# Side-chain edits in a minibinder against a Chloroflexota DUF11 protein

The surface covered by the binder centred on a short helix of the target, flanked by strands and an acidic loop. The target was a DUF11 domain-containing protein from Chloroflexota, possibly represented here by a single domain, and the binder was a helical miniprotein of 77 residues.

Target sequence: MPDNKTITDPVAEIAERALRKTSVLNLAGWDGSDQRYVFVAPYDCNIDQVQIVSDTGVAASDTNYYAFQVQNLTQAEALLASAKTTESTGGTAITADVAYTLDPDQNAVVDDGDVIELQVTETGVATDLTSAEILVVVEYT

Starting binder: NSSDDSGLSLEEHRSLYRRQGELLELFVRQGRLSESDPAFQEAYRAAVEGAKAETPPSAATRKRRAEAMRRAVKRAQ

Here is the predicted structure of the unmutated complex.
Amino acid sequence: MPDNKTITDPVAEIAERALRKTSVLNLAGWDGSDQRYVFVAPYDCNIDQVQIVSDTGVAASDTNYYAFQVQNLTQAEALLASAKTTESTGGTAITADVAYTLDPDQNAVVDDGDVIELQVTETGVATDLTSAEILVVVEYT
Amino acid sequence: NSSDDSGLSLEEHRSLYRRQGELLELFVRQGRLSESDPAFQEAYRAAVEGAKAETPPSAATRKRRAEAMRRAVKRAQ
Repeated sequence: MPDNKTITDPVAEIAERALRKTSVLNLAGWDGSDQRYVFVAPYDCNIDQVQIVSDTGVAASDTNYYAFQVQNLTQAEALLASAKTTESTGGTAITADVAYTLDPDQNAVVDDGDVIELQVTETGVATDLTSAEILVVVEYT
Repeated sequence: NSSDDSGLSLEEHRSLYRRQGELLELFVRQGRLSESDPAFQEAYRAAVEGAKAETPPSAATRKRRAEAMRRAVKRAQ
């Protein structure tokens, strides 16, 4: 059974999952720092997760790494209190073909029409992803 | 306990508003929004204001700019 917070109202849990939506976008890869539009809110909603899937991995490195932030371009807000990085210390490598997840922990409620960006910042010379196949998935309710 | 809970520095705000302006320009190039549309004009002016600001925007200012931008994005759809 799931933990205590999920078992007391299974009808509400099923209804919530039925309302969960995904927006899927194929993006050209990048080399260096970049910013990409990934979602326009179709109504007032909560951004539950952003996933990046790359067919090219990015090894963990404290010297040569990417930092990923999710920004609400419209409201001028960051959705991650701390960017997720591919650093060896405190970060996570991108594994080829495996979802790399960004989990909003602030400002995740967005308004109808808000534009959401993925911000990529390079430190050093991180893996060149220009030829990678990149998929971005935005989960929202 | 700050009144600015955006999670962005001044320079991050300026960069983000610059990108709002760039998105509005893109909508015009694609024919999705007219330069003469009041929604474009209001949002574009707000974006330029934010891109040039010398202090972080207040919550009220961010809300006003967000409303303008949202209206323009809706018109472009």

All structures and effects described here came from computation, and none was measured experimentally.

In the starting model, binder helix 2 lay against target L73, T74 and A76 and reached across to Y37 and E117. Binder helix 4 met target T74, Q75 and the acidic residues D111, D112 and D114, while the binder's N-terminal segment ran beside target E77 and A78. Each variant was built on, and compared with, the best design so far, called the reference. Edits always refer to binder positions.

## The binder's grip around the short target helix

The variant Q20R, K74L and Q77M was predicted to weaken binding greatly. In the reference, binder Q20 in helix 2 hydrogen-bonded to the backbone of target L73 and T74, K74 in helix 4 formed a salt bridge with target D112, and Q77 at the C-terminus grazed target V40. The variant could not be placed reliably on the target, so the loss could not be traced to any one edit.

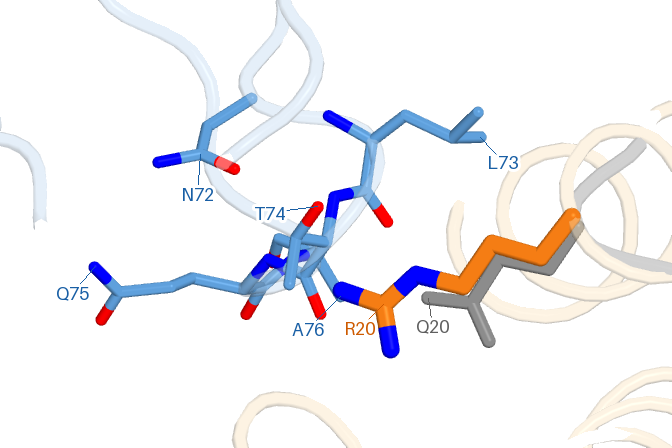
Q20R beside target L73, T74 and Q75, with the old side chain in gray, the new one in orange and target residues in blue. The close-ups each come from a single predicted structure, whose polar contacts are dashed; the description keeps to bonds found in a majority of the models.

With D5E, L8F and L16K, the modelled interaction became much weaker, and no dependable binding mode emerged. Binder L8, in the loop before helix 2, had rested on target A76, E77 and A78, and L16 in helix 2 on target L73 and A76. D5 in helix 1 had only brushed target N107. Added bulk and charge may both have suited this largely nonpolar contact poorly.

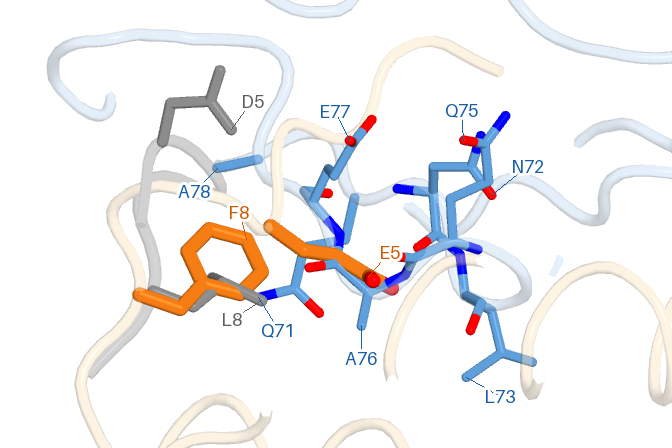
L8F and D5E, shown with target A76, E77 and A78.

Combining Q20S, V73W and Q77F was predicted to be very harmful. Serine was probably too short to reproduce the backbone hydrogen bonds of binder Q20. The aromatic rings replaced binder V73 in helix 4, which had lightly touched target G113 and V115, and the terminal Q77. Whether they crowded the site stayed unclear, because the binder's position was uncertain.

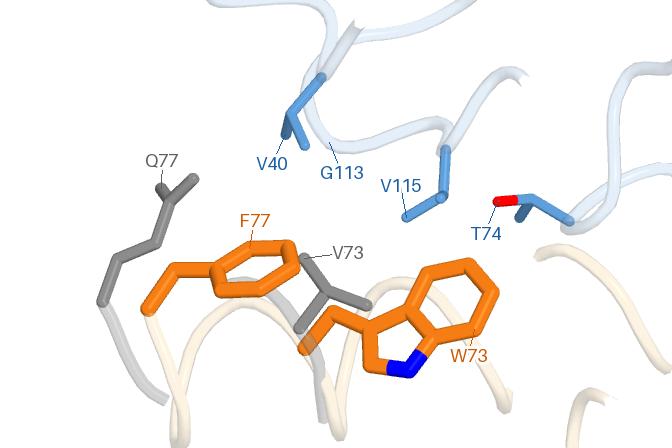
V73W and Q77F near target V40, G113 and V115.

L16E with Y17E was also predicted to weaken binding sharply, leaving no credible arrangement of the complex. Both helix 2 residues had lain against target A76, and L16 against target L73 as well. Carboxylates are costly to bury on such side chains, and the acidic target surface nearby may have repelled them.

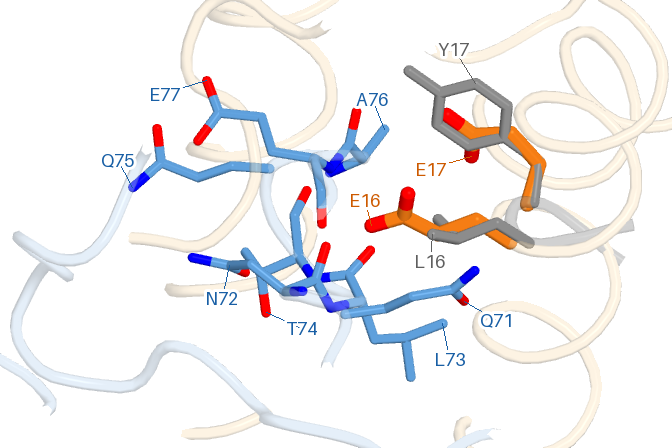
L16E and Y17E beside target L73, A76 and E77.

The modelled interaction was far weaker for L8P, L16I and Y17R. All three original side chains had shared target A76. Proline restricts the backbone, isoleucine branches close to it, and arginine brings charge, so each could have disturbed this cluster. Without a trustworthy model of the complex, these possibilities could not be separated.

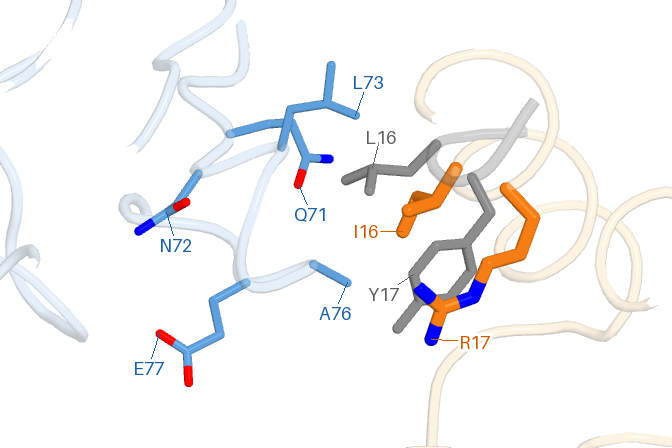
L16I and Y17R with target L73, A76 and E77.

S6G together with Q20F was predicted to be strongly harmful. Binder S6 in helix 1 had leaned on target E77 and formed a backbone-to-backbone hydrogen bond with target A78. Glycine may have loosened that segment, and the phenylalanine side chain could not supply the hydrogen bonds of Q20. The binder again found no well-defined position.

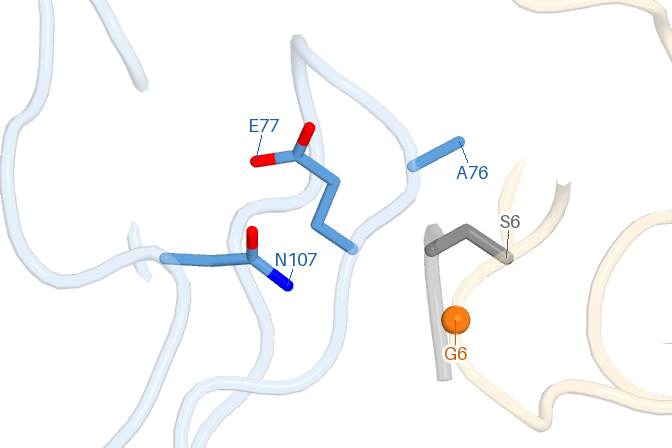
S6G near target A76, E77 and N107.

## Helices 2 and 4 and their polar partners

A60E and M69L, both in helix 4, were together predicted to strengthen binding. Binder position 60 had no lasting target contact before or after, and L69 sat against target T74 just as methionine had. The contacts therefore did not explain the gain, although a less flexible leucine or a more stable helix might have contributed. Both edits entered the reference.

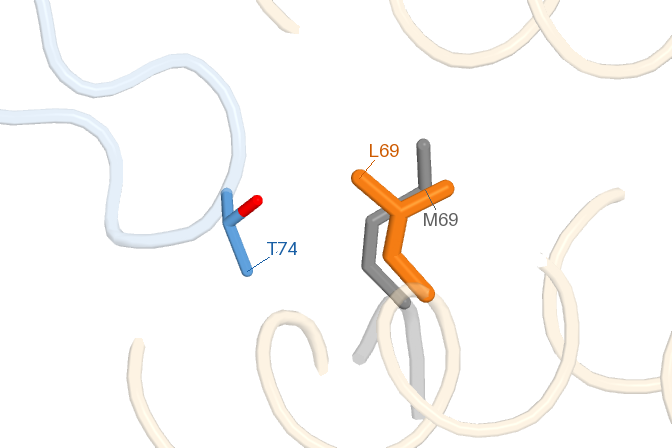
M69L beside target T74.

For R19A, R62I and K74T, the modelled interaction weakened greatly, and the binder could not be positioned with any certainty. Binder R19 in helix 2 had formed a salt bridge with target E117, hydrogen-bonded to Q71 and touched Q35. Binder R62 in helix 4 had paired with target E77 and lain on A76, whereas K74 had no persistent contact in this reference. Losing the arginines' charge pairing was the likelier cause, though it was not isolated.

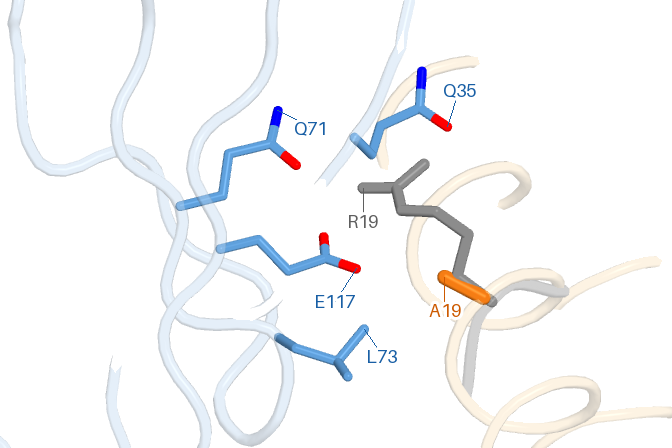
R19A with target Q35, Q71 and E117.

The set D5S, L16N and F27L was predicted to be helpful. Binder N16 kept leucine's contacts with target L73 and A76 and added hydrogen bonds to target Q71 and the L73 backbone. S5 retained the backbone hydrogen bond to target N107 that D5 made in this reference, and position 27 in helix 2 still had no stable contact. Elsewhere, binder L23 gained contact with target V115, and Y17 left target A76. Asparagine, close to leucine in size but polar, offered a plausible explanation, but the gain belonged to the set, and all three edits were carried forward.

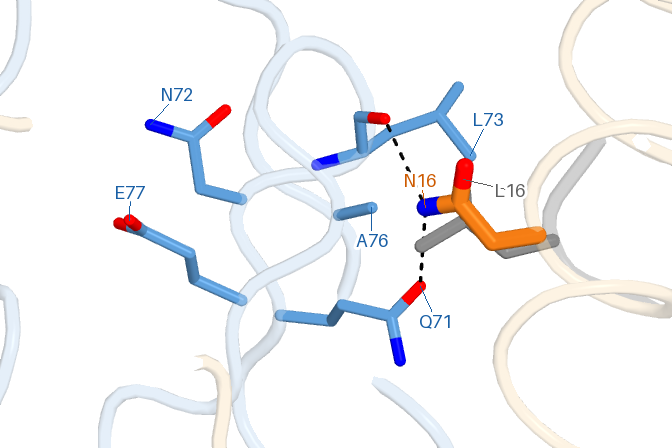
L16N beside target Q71, L73 and A76.

R70E alone was predicted to weaken binding severely. Binder R70 in helix 4 had lain against target T74 and D111 and formed salt bridges with D111 and D114. Glutamate reversed the charge facing these aspartates, and no reliable complex remained. Repulsion in place of attraction was the natural inference.

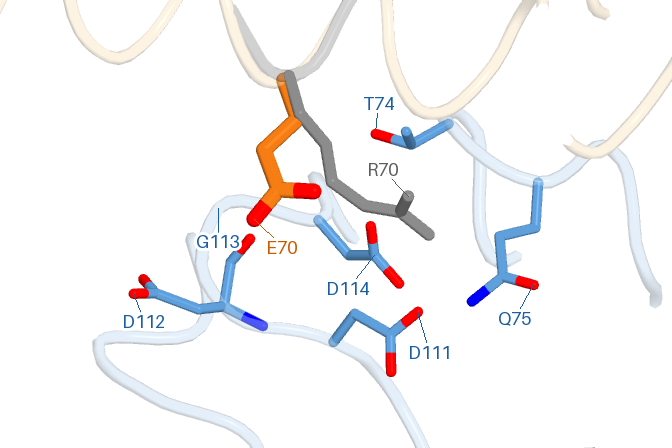
R70E facing target T74, D111 and D114.

## The backbone of the target helix and the interface edges

With N16S, the modelled interaction became much weaker. Binder S16 still hydrogen-bonded to target Q71 and touched A76, but it lost both the packing and the backbone hydrogen bond with target L73. The binder shifted, separating its L8 from target Q71, R19 from target Q35, and L23 from target V115. Since leucine had also held the binder in place, reaching target L73 appeared to matter more than polarity alone.

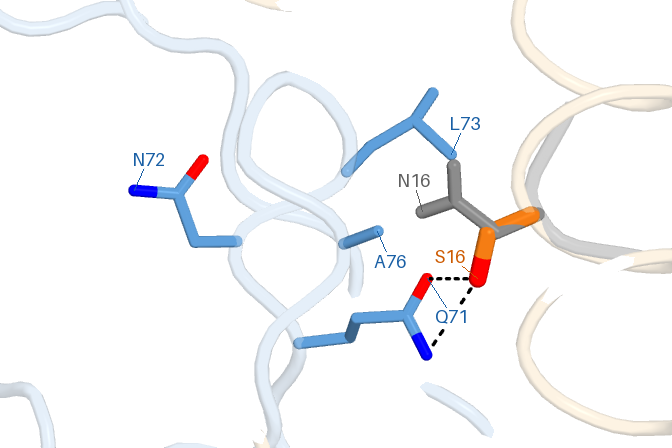
N16S near target Q71, L73 and A76.

Q20R, this time by itself, was predicted to be harmful. The arginine lay on target L73 and T74 and kept the hydrogen bond to the T74 backbone, but not that to L73. Binder R19 gained a hydrogen bond to target Q35, and binder R70 and K74 reached target G113. However, binder S5 lost its bond to target N107, and S6 its contacts with target E77 and A78. The longer side chain apparently fitted the backbone less well, at some cost to the binder's N-terminal hold.

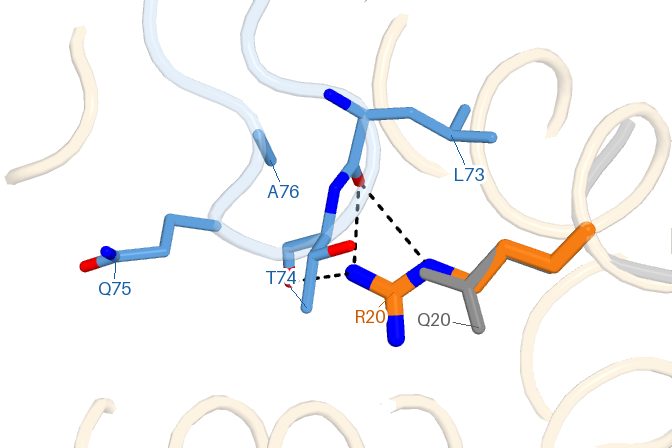
Q20R with target L73, T74 and Q75.

L8F, Q20A and L69I were predicted to weaken binding greatly. The binder adopted a different orientation, in which F8 had no lasting contact, A20 grazed target A12, and I69 lay on target V11. The original residues had all gripped the stretch from target Q71 to A78. Removing the Q20 amide may have helped release that grip, but the other edits could have done so too.

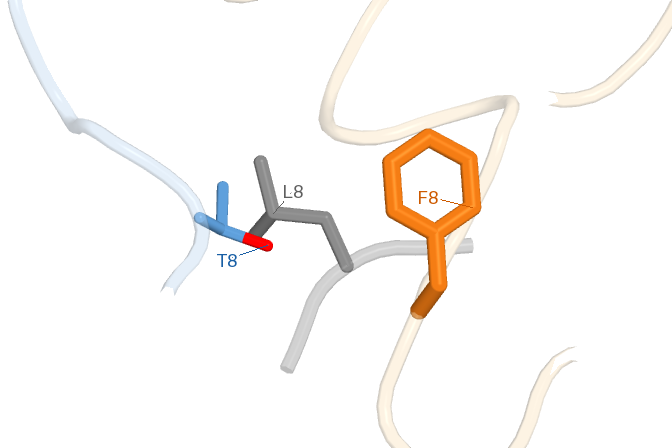
L8F shown with target T8.

Q77N was predicted to be harmless, leaving the modelled interaction about the same. Binder Q77 had only skimmed target V40, and the shorter asparagine made no consistent contact, suggesting that this terminal side chain contributed little. The reference kept glutamine.

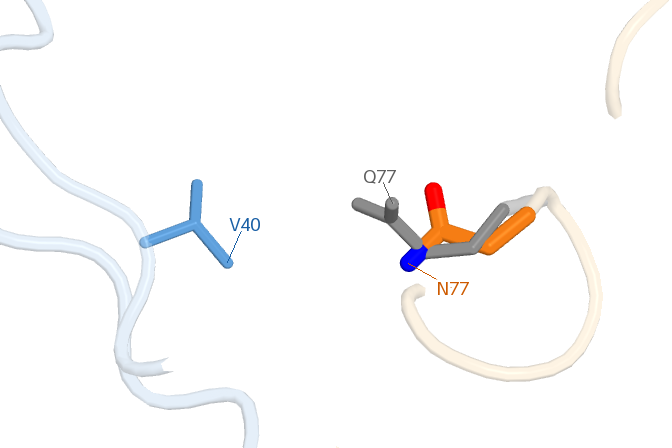
Q77N near target V40.

The pair N16G and R70V made the modelled interaction far weaker. The edits removed the side chains that had bonded to target Q71 and L73 and to target D111 and D114. The binder settled in another arrangement, with its V70 against target V11 and G16 without a stable partner. Glycine may also have destabilised helix 2.

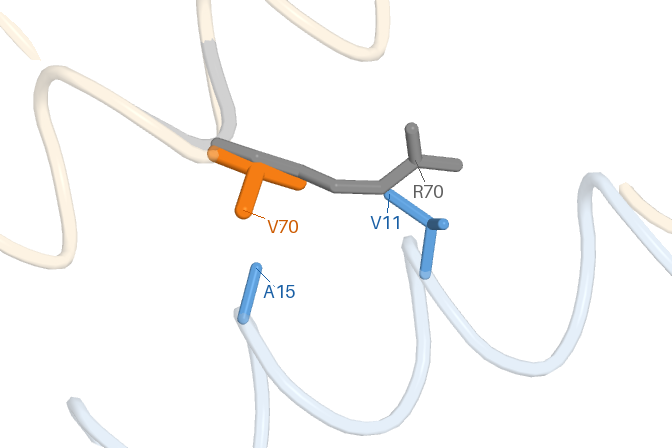
R70V with target V11 and A15.

## The acidic loop and the neighbouring strands

N16M, R70N and V73W were predicted to be highly harmful, and gave no convincing placement. Methionine lacked the hydrogen-bonding amide of binder N16, and asparagine lacked the charge and reach of R70. Tryptophan added considerable bulk where binder V73 had rested on target V115. Any of these could have contributed.

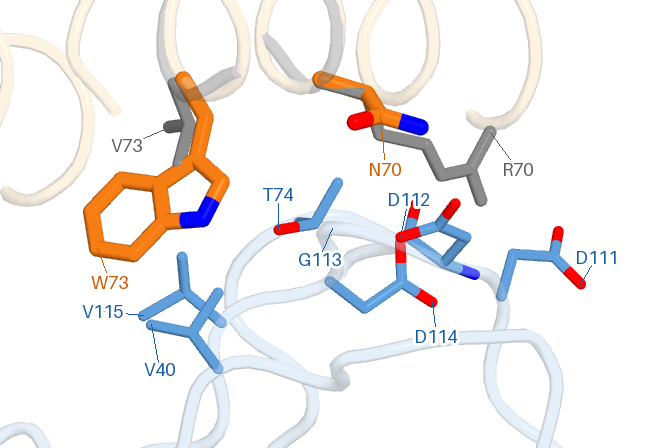
R70N and V73W beside target D111, D114 and V115.

V73I left predicted binding essentially unchanged. Binder valine had sat against target V115, whereas isoleucine only brushed target G113 and V115. The position evidently tolerated a slightly larger branched side chain without benefiting from it, and valine was retained.

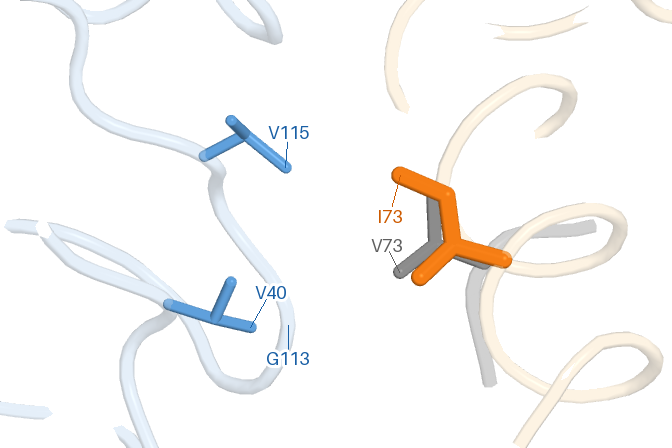
V73I near target V40, G113 and V115.

The lysine variant L8K, R19K and R70K was predicted to weaken binding drastically, with no well-supported complex. Lysine preserved the charge at binder positions 19 and 70, but not the broad guanidinium groups that had engaged target E117, D111 and D114. L8K also put a charge where leucine had nestled against target Q71 and A76 to A78. The result therefore did not establish that arginine itself was required.

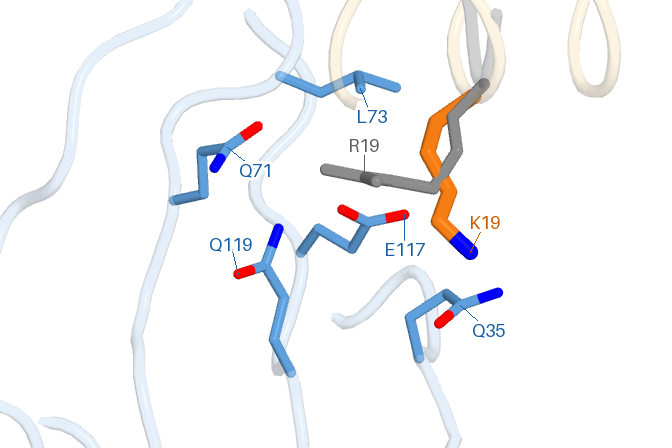
R19K with target Q35, Q71 and E117.

H13F was predicted to strengthen binding. Histidine at this helix 2 position had only grazed target A76 in the reference, whereas phenylalanine settled against it. Binder R19 also gained a backbone hydrogen bond with target Y37 and lost contact with target Q35. A nonpolar ring probably covered the alanine's methyl group better than the polar imidazole had. The edit was kept.

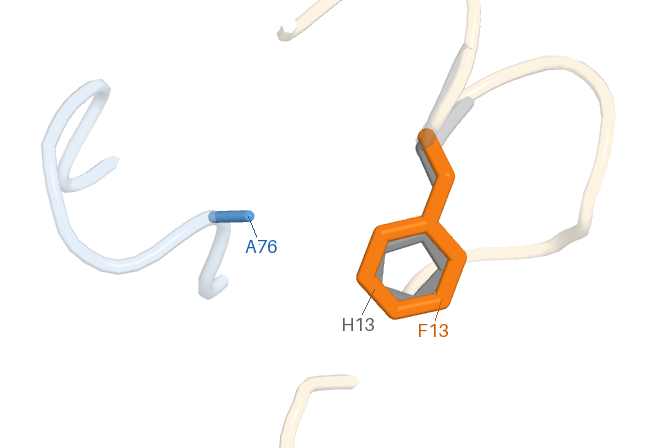
H13F beside target A76.

## What the predictions favour on this surface

The best design carried D5S, H13F, L16N, F27L, A60E and M69L. Its modelled interaction was much stronger than that of the starting binder, and its interface was predicted with confidence.

Final binder: NSSDSSGLSLEEFRSNYRRQGELLELLVRQGRLSESDPAFQEAYRAAVEGAKAETPPSAETRKRRAEALRRAVKRAQ

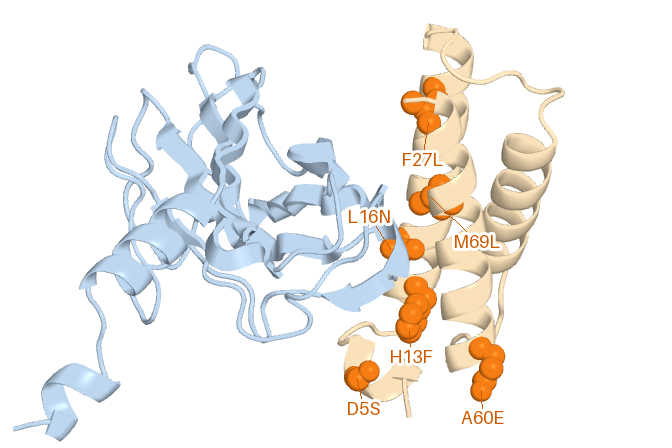
The final complex, with the target in pale blue, the binder in pale orange and side chains that differ from the start as orange spheres.

The predictions favoured amide side chains at binder positions 16 and 20. Asparagine at 16 reached target Q71 and the L73 backbone, and glutamine at 20 reached the backbone of target L73 and T74. Around them, the favoured design offered nonpolar cover: L8 and F13 on target A76, A66 and L69 on T74, L23 and L26 on Y37, and L23 and V73 on V115. Backbone hydrogen bonds from binder S5 and S6 to target N107 and A78 held the edge.

Positive charge was favoured opposite the target's acids, with binder R70 facing D111 and D114, R19 facing E117, and R62 facing E77. Of these, only position 70 was tested alone.

The clearest things to avoid, according to the models, were a negative charge at binder position 70, a side chain as short as serine at 16, and arginine in place of glutamine at 20. Replacing L8 or placing tryptophan at 73 also fared poorly, but only alongside other edits. Modest changes at binder positions 73 and 77 were predicted to make little difference.